User: The target is a BLUF domain-containing protein from Maricaulis: MLHRMVLTARSEIDLGAGSLSGPLGFLLTACMKTSIENCLTGEMAWQGDQFFLVMEGERRPLLRFLASARRDARLSQMRRLEFSAIDQREFETWSVGQRTGKGVVGVEALTAGEVRALIRDITNQNRIATSPRLILAA

The starting minibinder is: MTEGGFSFKEARRYFKRNANLMLTMAAIAFKENGKSTKEVRKKAKKFQKLLDKATSPKEVKKIFKAASKVPEKLMKKAV

The predicted pose of the binder on its target:
Amino acid sequence: MLHRMVLTARSEIDLGAGSLSGPLGFLLTACMKTSIENCLTGEMAWQGDQFFLVMEGERRPLLRFLASARRDARLSQMRRLEFSAIDQREFETWSVGQRTGKGVVGVEALTAGEVRALIRDITNQNRIATSPRLILAA
Amino acid sequence: MTEGGFSFKEARRYFKRNANLMLTMAAIAFKENGKSTKEVRKKAKKFQKLLDKATSPKEVKKIFKAASKVPEKLMKKAV
């Protein structure tokens, strides 16, 4: 039974300018490893110290990811805005994106639908996950 | 037959794409520090070939588990 989960969180570590060679890269690498090991698909985005996540997968694997994320000292203020059954996945894999600048004002008031739209906007404008050419193009 | 409701072919494609994603992130980290991405690209090609040769979902997952340890090690070298 496939589900969708929408999460927001804040970083407890200084992400600097958001470079992947810094603390953000280590956090993202760990999160991606956990999500892939649980056969999850979705979109991940960040802006400032705010993380936004929409995930799809089986119910128990999604709950395992959430439990792991809640135990991660690099993350705080974890909020689950949606946890709903779905008929089929919207995403085949992961897309990752970043928006520059300070975090979203009033993020605590956003609905799950608004967060999903925000993630889509960020990943469309500055996508990392759709650049396998850097690895496969020698 | 596999976790997440994937067929064998779907699981192999999923893990191949995500291994590429994680190693792409590592390659970006190397490039940000002015370092060659050659080692990262070599590792990526190796895991793609191993996953192409896999014949079972268990083998695919074992290969990915090994591949997933590499990005953290490479990230440390990028700094």

Expert: All structures and binding effects here are computed, not measured.

User: Binder K65, in helix 3, has no steady target contact. Is K65->M expected to keep, gain or lose binding?

Expert: Likely to gain, making this the running best. M65 packs against target E37, whose backbone gains a hydrogen bond from binder K61. Methionine may help seat helix 3 by covering the glutamate's hydrocarbon stem.

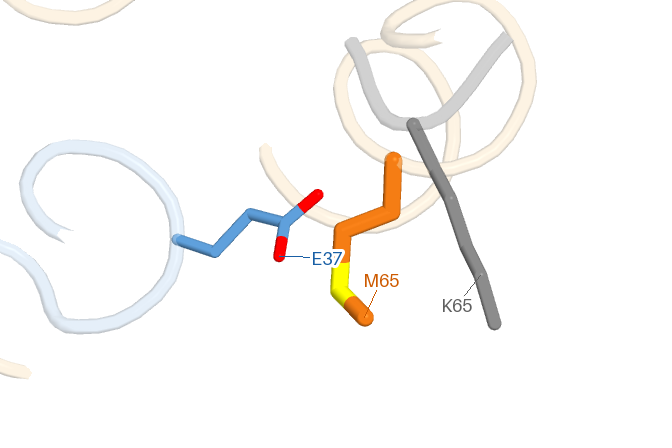
K65->M beside target E37, with the old side chain gray, the new orange and target residues blue. The close-ups each come from a single predicted structure, whose polar contacts are dashed; only those that persist from model to model count as bonds in the text.

User: Loop F6 touches target R89, helix 1's E32 hydrogen-bonds to target L20 and S21, and helix 2's A44 meets target I135. Do F6->L, E32->I and A44->Q tighten or loosen the modelled complex?

Expert: They loosen it greatly. Those contacts fade or vanish, as does binder G4's bond to target R89. Isoleucine cannot replace glutamate's side-chain hydrogen bonds, which probably contributes.

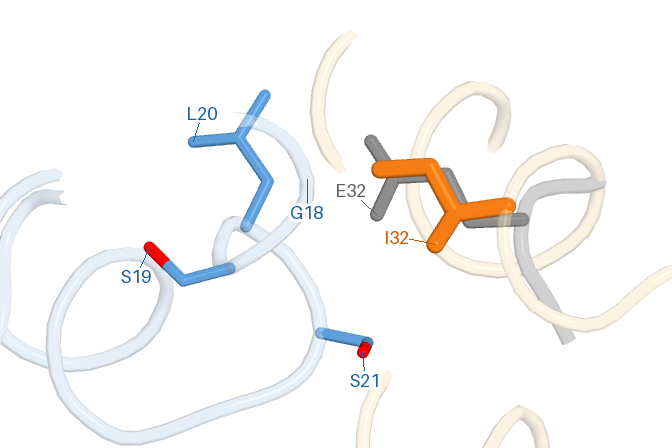
E32->I beside target S19, L20 and S21.

User: Helix 1's N20 and L23 graze target I135, while helix 3's M75 rests on target G25, F26 and T29. Is N20->I, L23->Y and M75->A a combination worth synthesizing for tighter binding?

Expert: No, predicted binding is worse. Y23 packs against target I135, but A75 hardly reaches the target helix, a loss that may outweigh the gain.

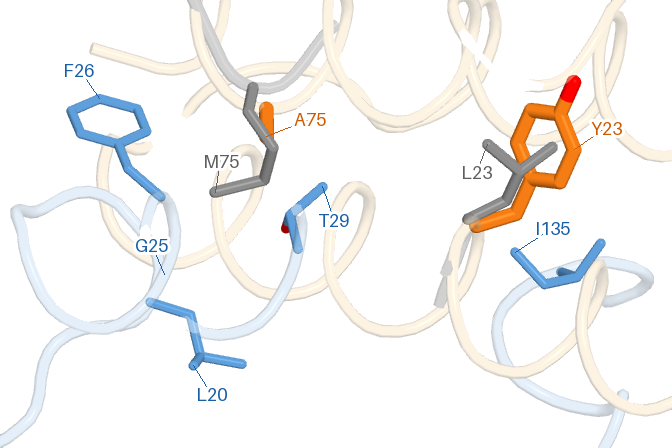
M75->A and L23->Y with target G25, F26, T29 and I135.

User: Binder E32 grips the target's S19–S21 loop; in helix 2, R41 touches target I135 and A138, and K45 target L136. What is expected of E32->S, R41->M and K45->V?

Expert: A large predicted loss. M41 shifts to target P132, V45 loses contact, and S32 seems too short to preserve the hydrogen bonds.

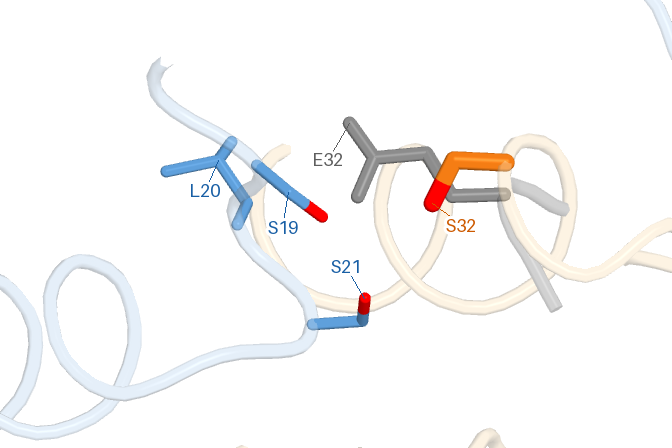
E32->S beside target S19, L20 and S21.

User: In helix 1, M22 touches target T29, K33 and I36, and M25 target L20, L28 and M32. Do M22->N and M25->R tighten or loosen the modelled complex?

Expert: They loosen it severely. No reliable binding arrangement emerges, so contacts cannot be read. Burying polar groups against this largely hydrophobic patch is plausibly costly.

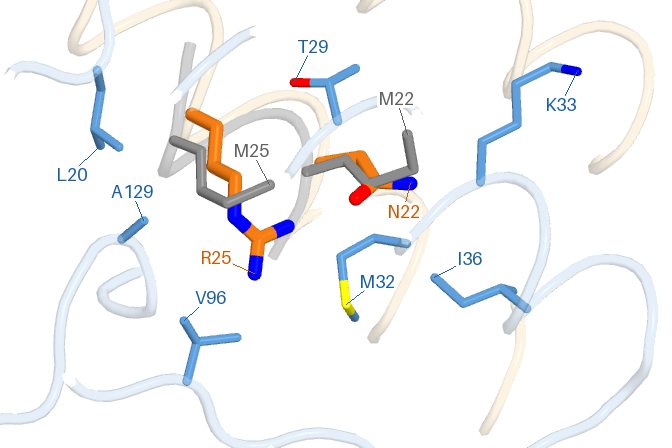
M22->N and M25->R with target L20, T29, M32 and I36.

User: Helix 1's Y14 lies against target I36 and C39–T41, hydrogen-bonding to L40's backbone; binder L23 grazes target I135. Is Y14->F with L23->F worth making?

Expert: No, it is expected to bind worse. F23 makes no steady contact. F14 keeps the packing but loses the hydrogen bond, which may contribute.

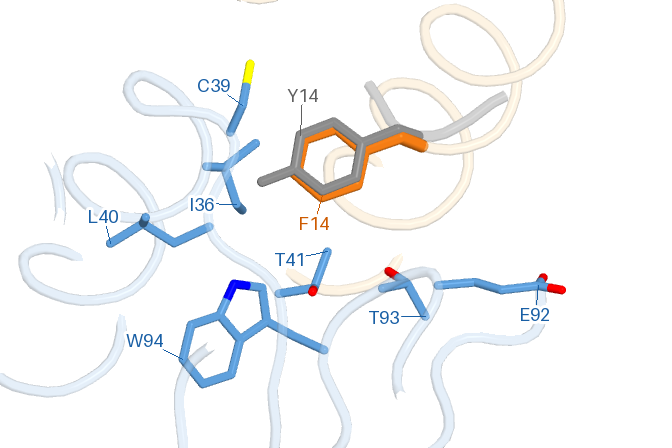
Y14->F among target I36, C39, L40 and T41.

User: Helix 2's K45 leans on target L136. Should K45->R keep, gain or lose binding?

Expert: It is predicted to keep it, and the running best stays. R45 touches the same leucine, suggesting either long, positive side chain serves.

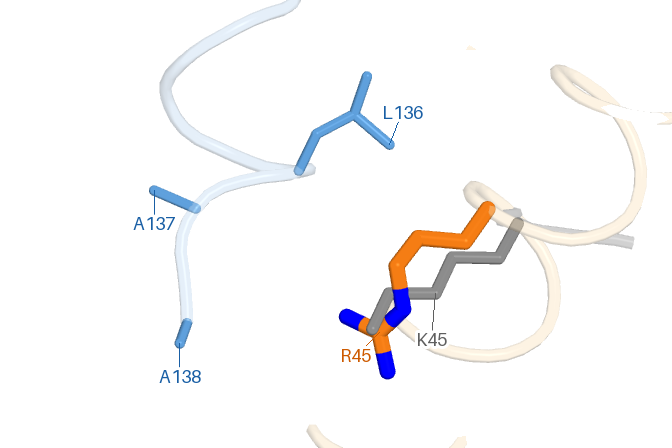
K45->R beside target L136, A137 and A138.

User: In the binder's opening loop, E3 grazes target C39 and F6 meets target R89; helix 1's N20 skims target P132, I135 and L136. How do E3->R, F6->N and N20->F affect the modelled complex?

Expert: It loosens greatly. F20 packs against target I135 and L136, but R3 and N6 lack steady contacts, and binder G4 loses its bond to target R89. Releasing this loop may be the cost.

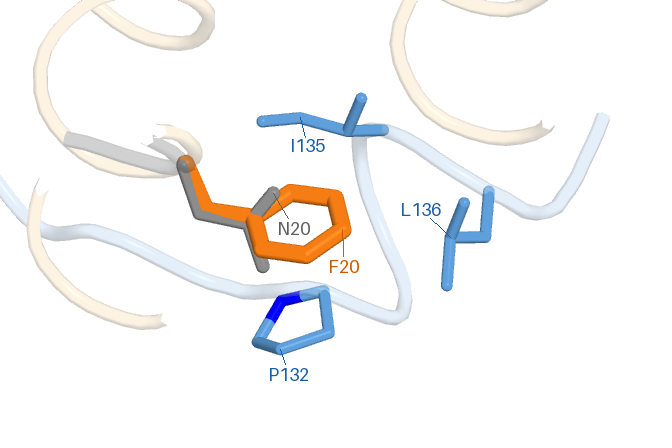
N20->F beside target P132, I135 and L136.

User: In helix 1, R13 brushes target E92 and A27 target I135. Does R13->K with A27->R merit synthesis?

Expert: No, predicted binding falls. K13 still brushes target E92, and R27 finds no steady partner. Binder L21 and A29 lose some packing, but the local contacts offer no clear explanation.

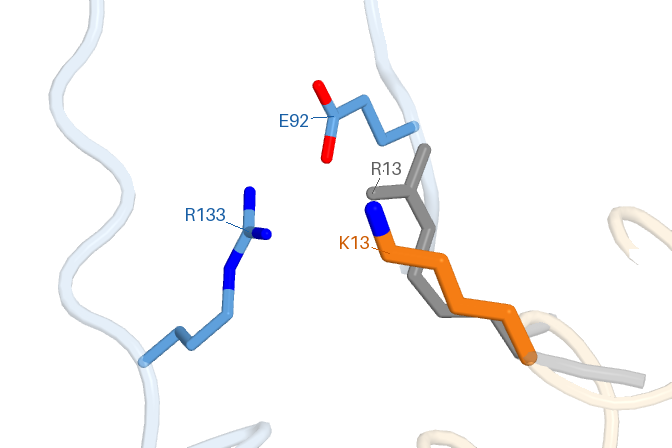
R13->K near target E92 and R133.

User: Helix 1's R13 grazes target E92 and A29 touches target L20 and S21; helix 3's F64 meets target I36. Should R13->K, A29->S and F64->R keep, gain or lose binding?

Expert: A heavy loss is predicted. K13 changes little, S29 loses target L20, and R64 hydrogen-bonds to the target backbone at I36 and E37. Those bonds may not repay placing polar groups beside hydrophobic residues.

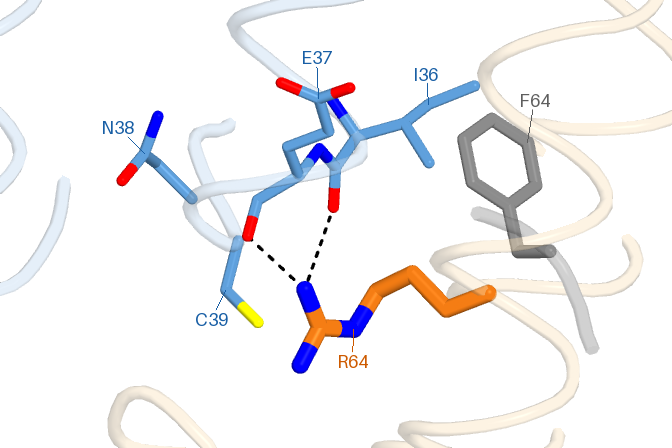
F64->R beside target I36, E37 and C39.

User: Helix 1's N18 touches target I36 and hydrogen-bonds to T93; binder M22 meets target T29, K33 and I36. Do N18->G and M22->L tighten or loosen the modelled complex?

Expert: They tighten it, and both join the running best. L22 packs against target M32, K33 and I36, while G18 makes little contact. Binder Y14 gains a bond to target I36's backbone. The helix may settle closer, though neither substitution is tested alone.

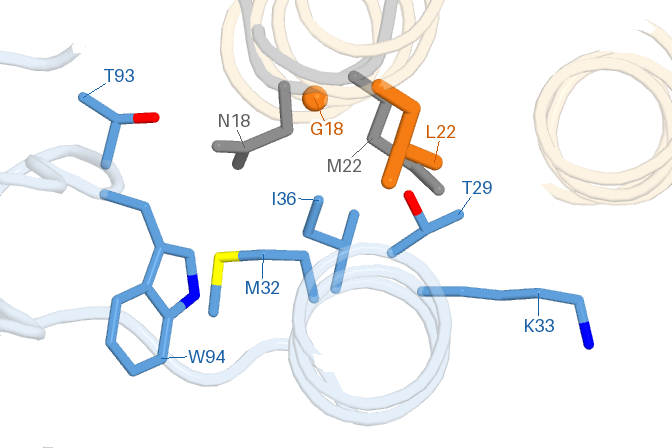
N18->G and M22->L with target M32, K33, I36 and T93.

User: Binder Y14 now bonds to the target backbone at I36 and L40, and terminal V79 touches target S21. Is Y14->H with V79->A worth synthesizing?

Expert: Probably not; predicted binding is about unchanged, so neither is kept. A79 only grazes target S21. H14 loses the bond to target L40 but retains ring packing and the I36 bond, which may suffice.

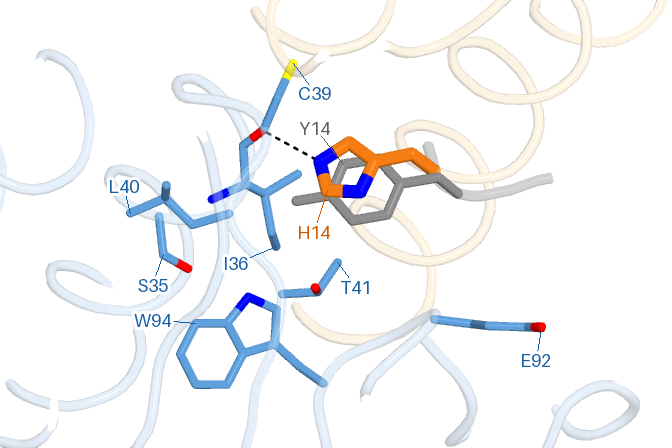
Y14->H among target I36, C39 and L40.

User: Binder Y14 holds those two backbone bonds, while helix 3's S68 touches target K33 and hydrogen-bonds to E37. What is expected of Y14->L with S68->E?

Expert: A predicted loss. L14 still packs but forms neither bond, and E68 puts negative charge near target E37. Either could hurt.

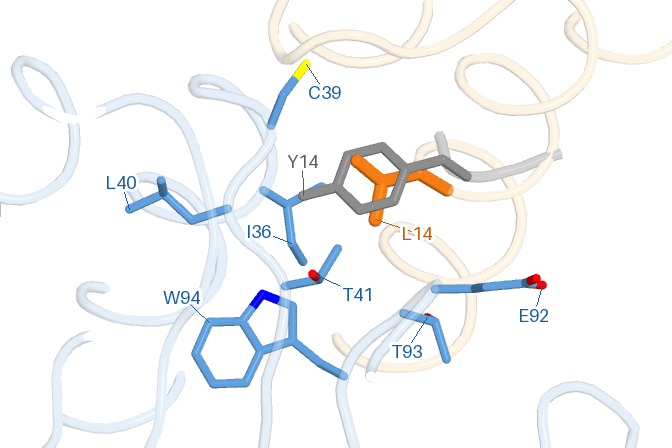
Y14->L among target I36, C39, L40 and T41.

User: In helix 1, F15 touches target I36 and C39, and L22 target M32, K33 and I36; helix 2's R41 meets target I135 and A138. Do F15->L, L22->R and R41->Q tighten or loosen the modelled complex?

Expert: They loosen it sharply. L15 and Q41 scarcely reach the target. R22 keeps its neighbours but brings positive charge to a hydrophobic patch beside target K33, probably a poor match.

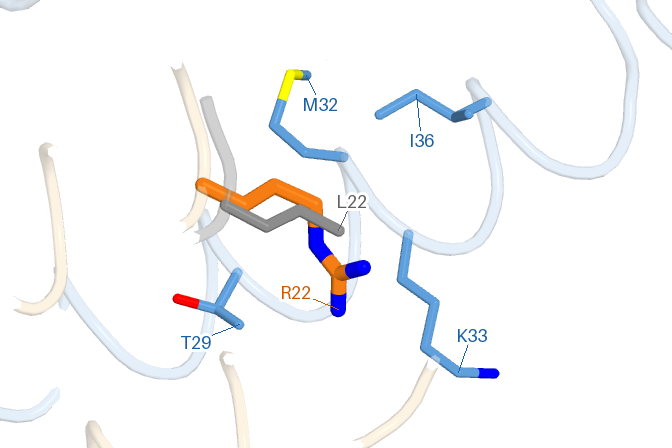
L22->R beside target M32, K33 and I36.

User: Loop E3 touches target C39, helix 1's M25 target L20, L28 and T29, and helix 3's M75 target G25, F26 and T29. Are E3->V, M25->I and M75->V worth making together?

Expert: Yes, predicted binding improves, and all three enter the running best. V3 grazes target C39, I25 packs against target L28, and V75 keeps methionine's partners. Binder L21 and A29 regain target W94 and L20, respectively. Compact branched side chains may fit better, though individual credit is unclear.

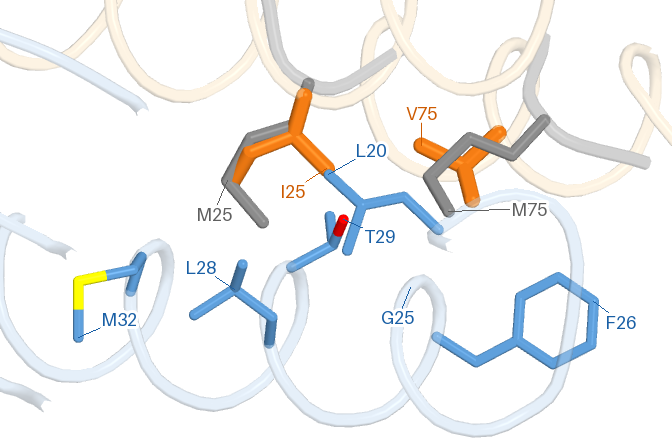
M25->I and M75->V with target G25, F26, L28 and T29.

User: In helix 1, F15 touches target I36 and C39, N20 skims target L136, and L21 nestles among target M32, W94, V96 and A129. Should F15->V, N20->Y and L21->W keep, gain or lose binding?

Expert: A large loss is expected. Y20 and W21 add contacts, including W21's bond to target W94's backbone, but V15 disengages. Lost aromatic packing or tryptophan's bulk may be responsible.

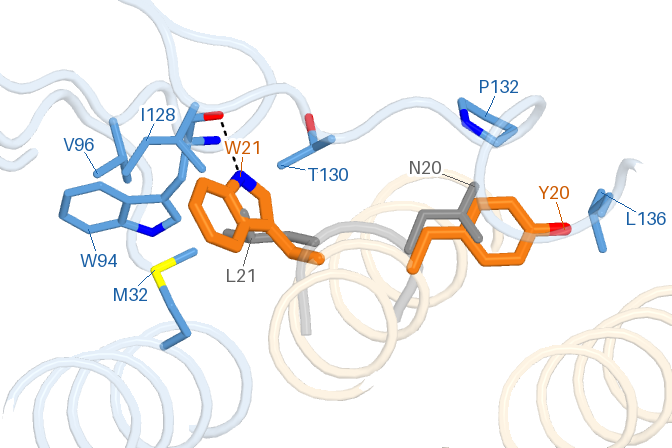
L21->W and N20->Y with target M32, W94, V96, P132 and L136.

User: Helix 1's L22 meets target M32, K33 and I36, and helix 2's A44 grazes target L136. How do L22->F and A44->S affect the modelled complex?

Expert: It loosens greatly. F22 adds target T29, S44 loses contact, and binder Y14, L21 and A29 each shed a packing partner. The rigid ring may displace helix 1.

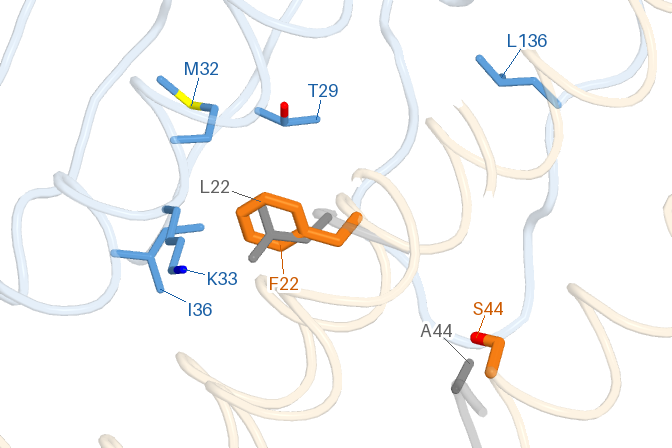
L22->F and A44->S with target T29, M32, K33, I36 and L136.

User: Which design is best overall?

Expert: The one carrying E3->V, N18->G, M22->L, M25->I, K65->M and M75->V, with a confidently modelled interface and far better predicted binding than the start: MTVGGFSFKEARRYFKRGANLLLTIAAIAFKENGKSTKEVRKKAKKFQKLLDKATSPKEVKKIFMAASKVPEKLVKKAV

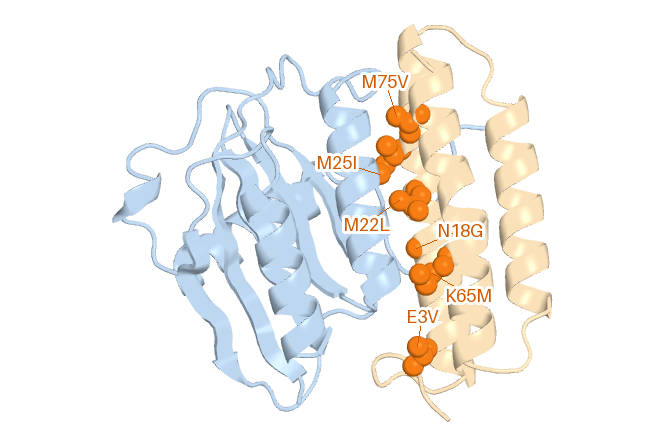
The final complex, with the target pale blue, the binder pale orange and changed side chains as orange spheres.

User: What does this target want from a binder?

Expert: The predictions favor moderately sized hydrophobic side chains at binder positions 21, 22 and 25, facing target L28, M32, I36 and W94, alongside glycine at binder position 18. Aromatic binder F15 and F64 flank target I36, while binder M65 and V75 cover target E37 and F26, respectively.

They also favor anchors around that core: binder E32 bonding to the target's S19–S21 loop, a hydrogen-bonding ring at binder position 14, and binder G4 and F6 holding target R89.

Most substitutions come in groups, so individual rules remain inferences. Still, the predictions favor keeping those anchors and aromatics, and avoiding charge or bulky rings at binder positions 21, 22 and 25, and negative charge beside target E37.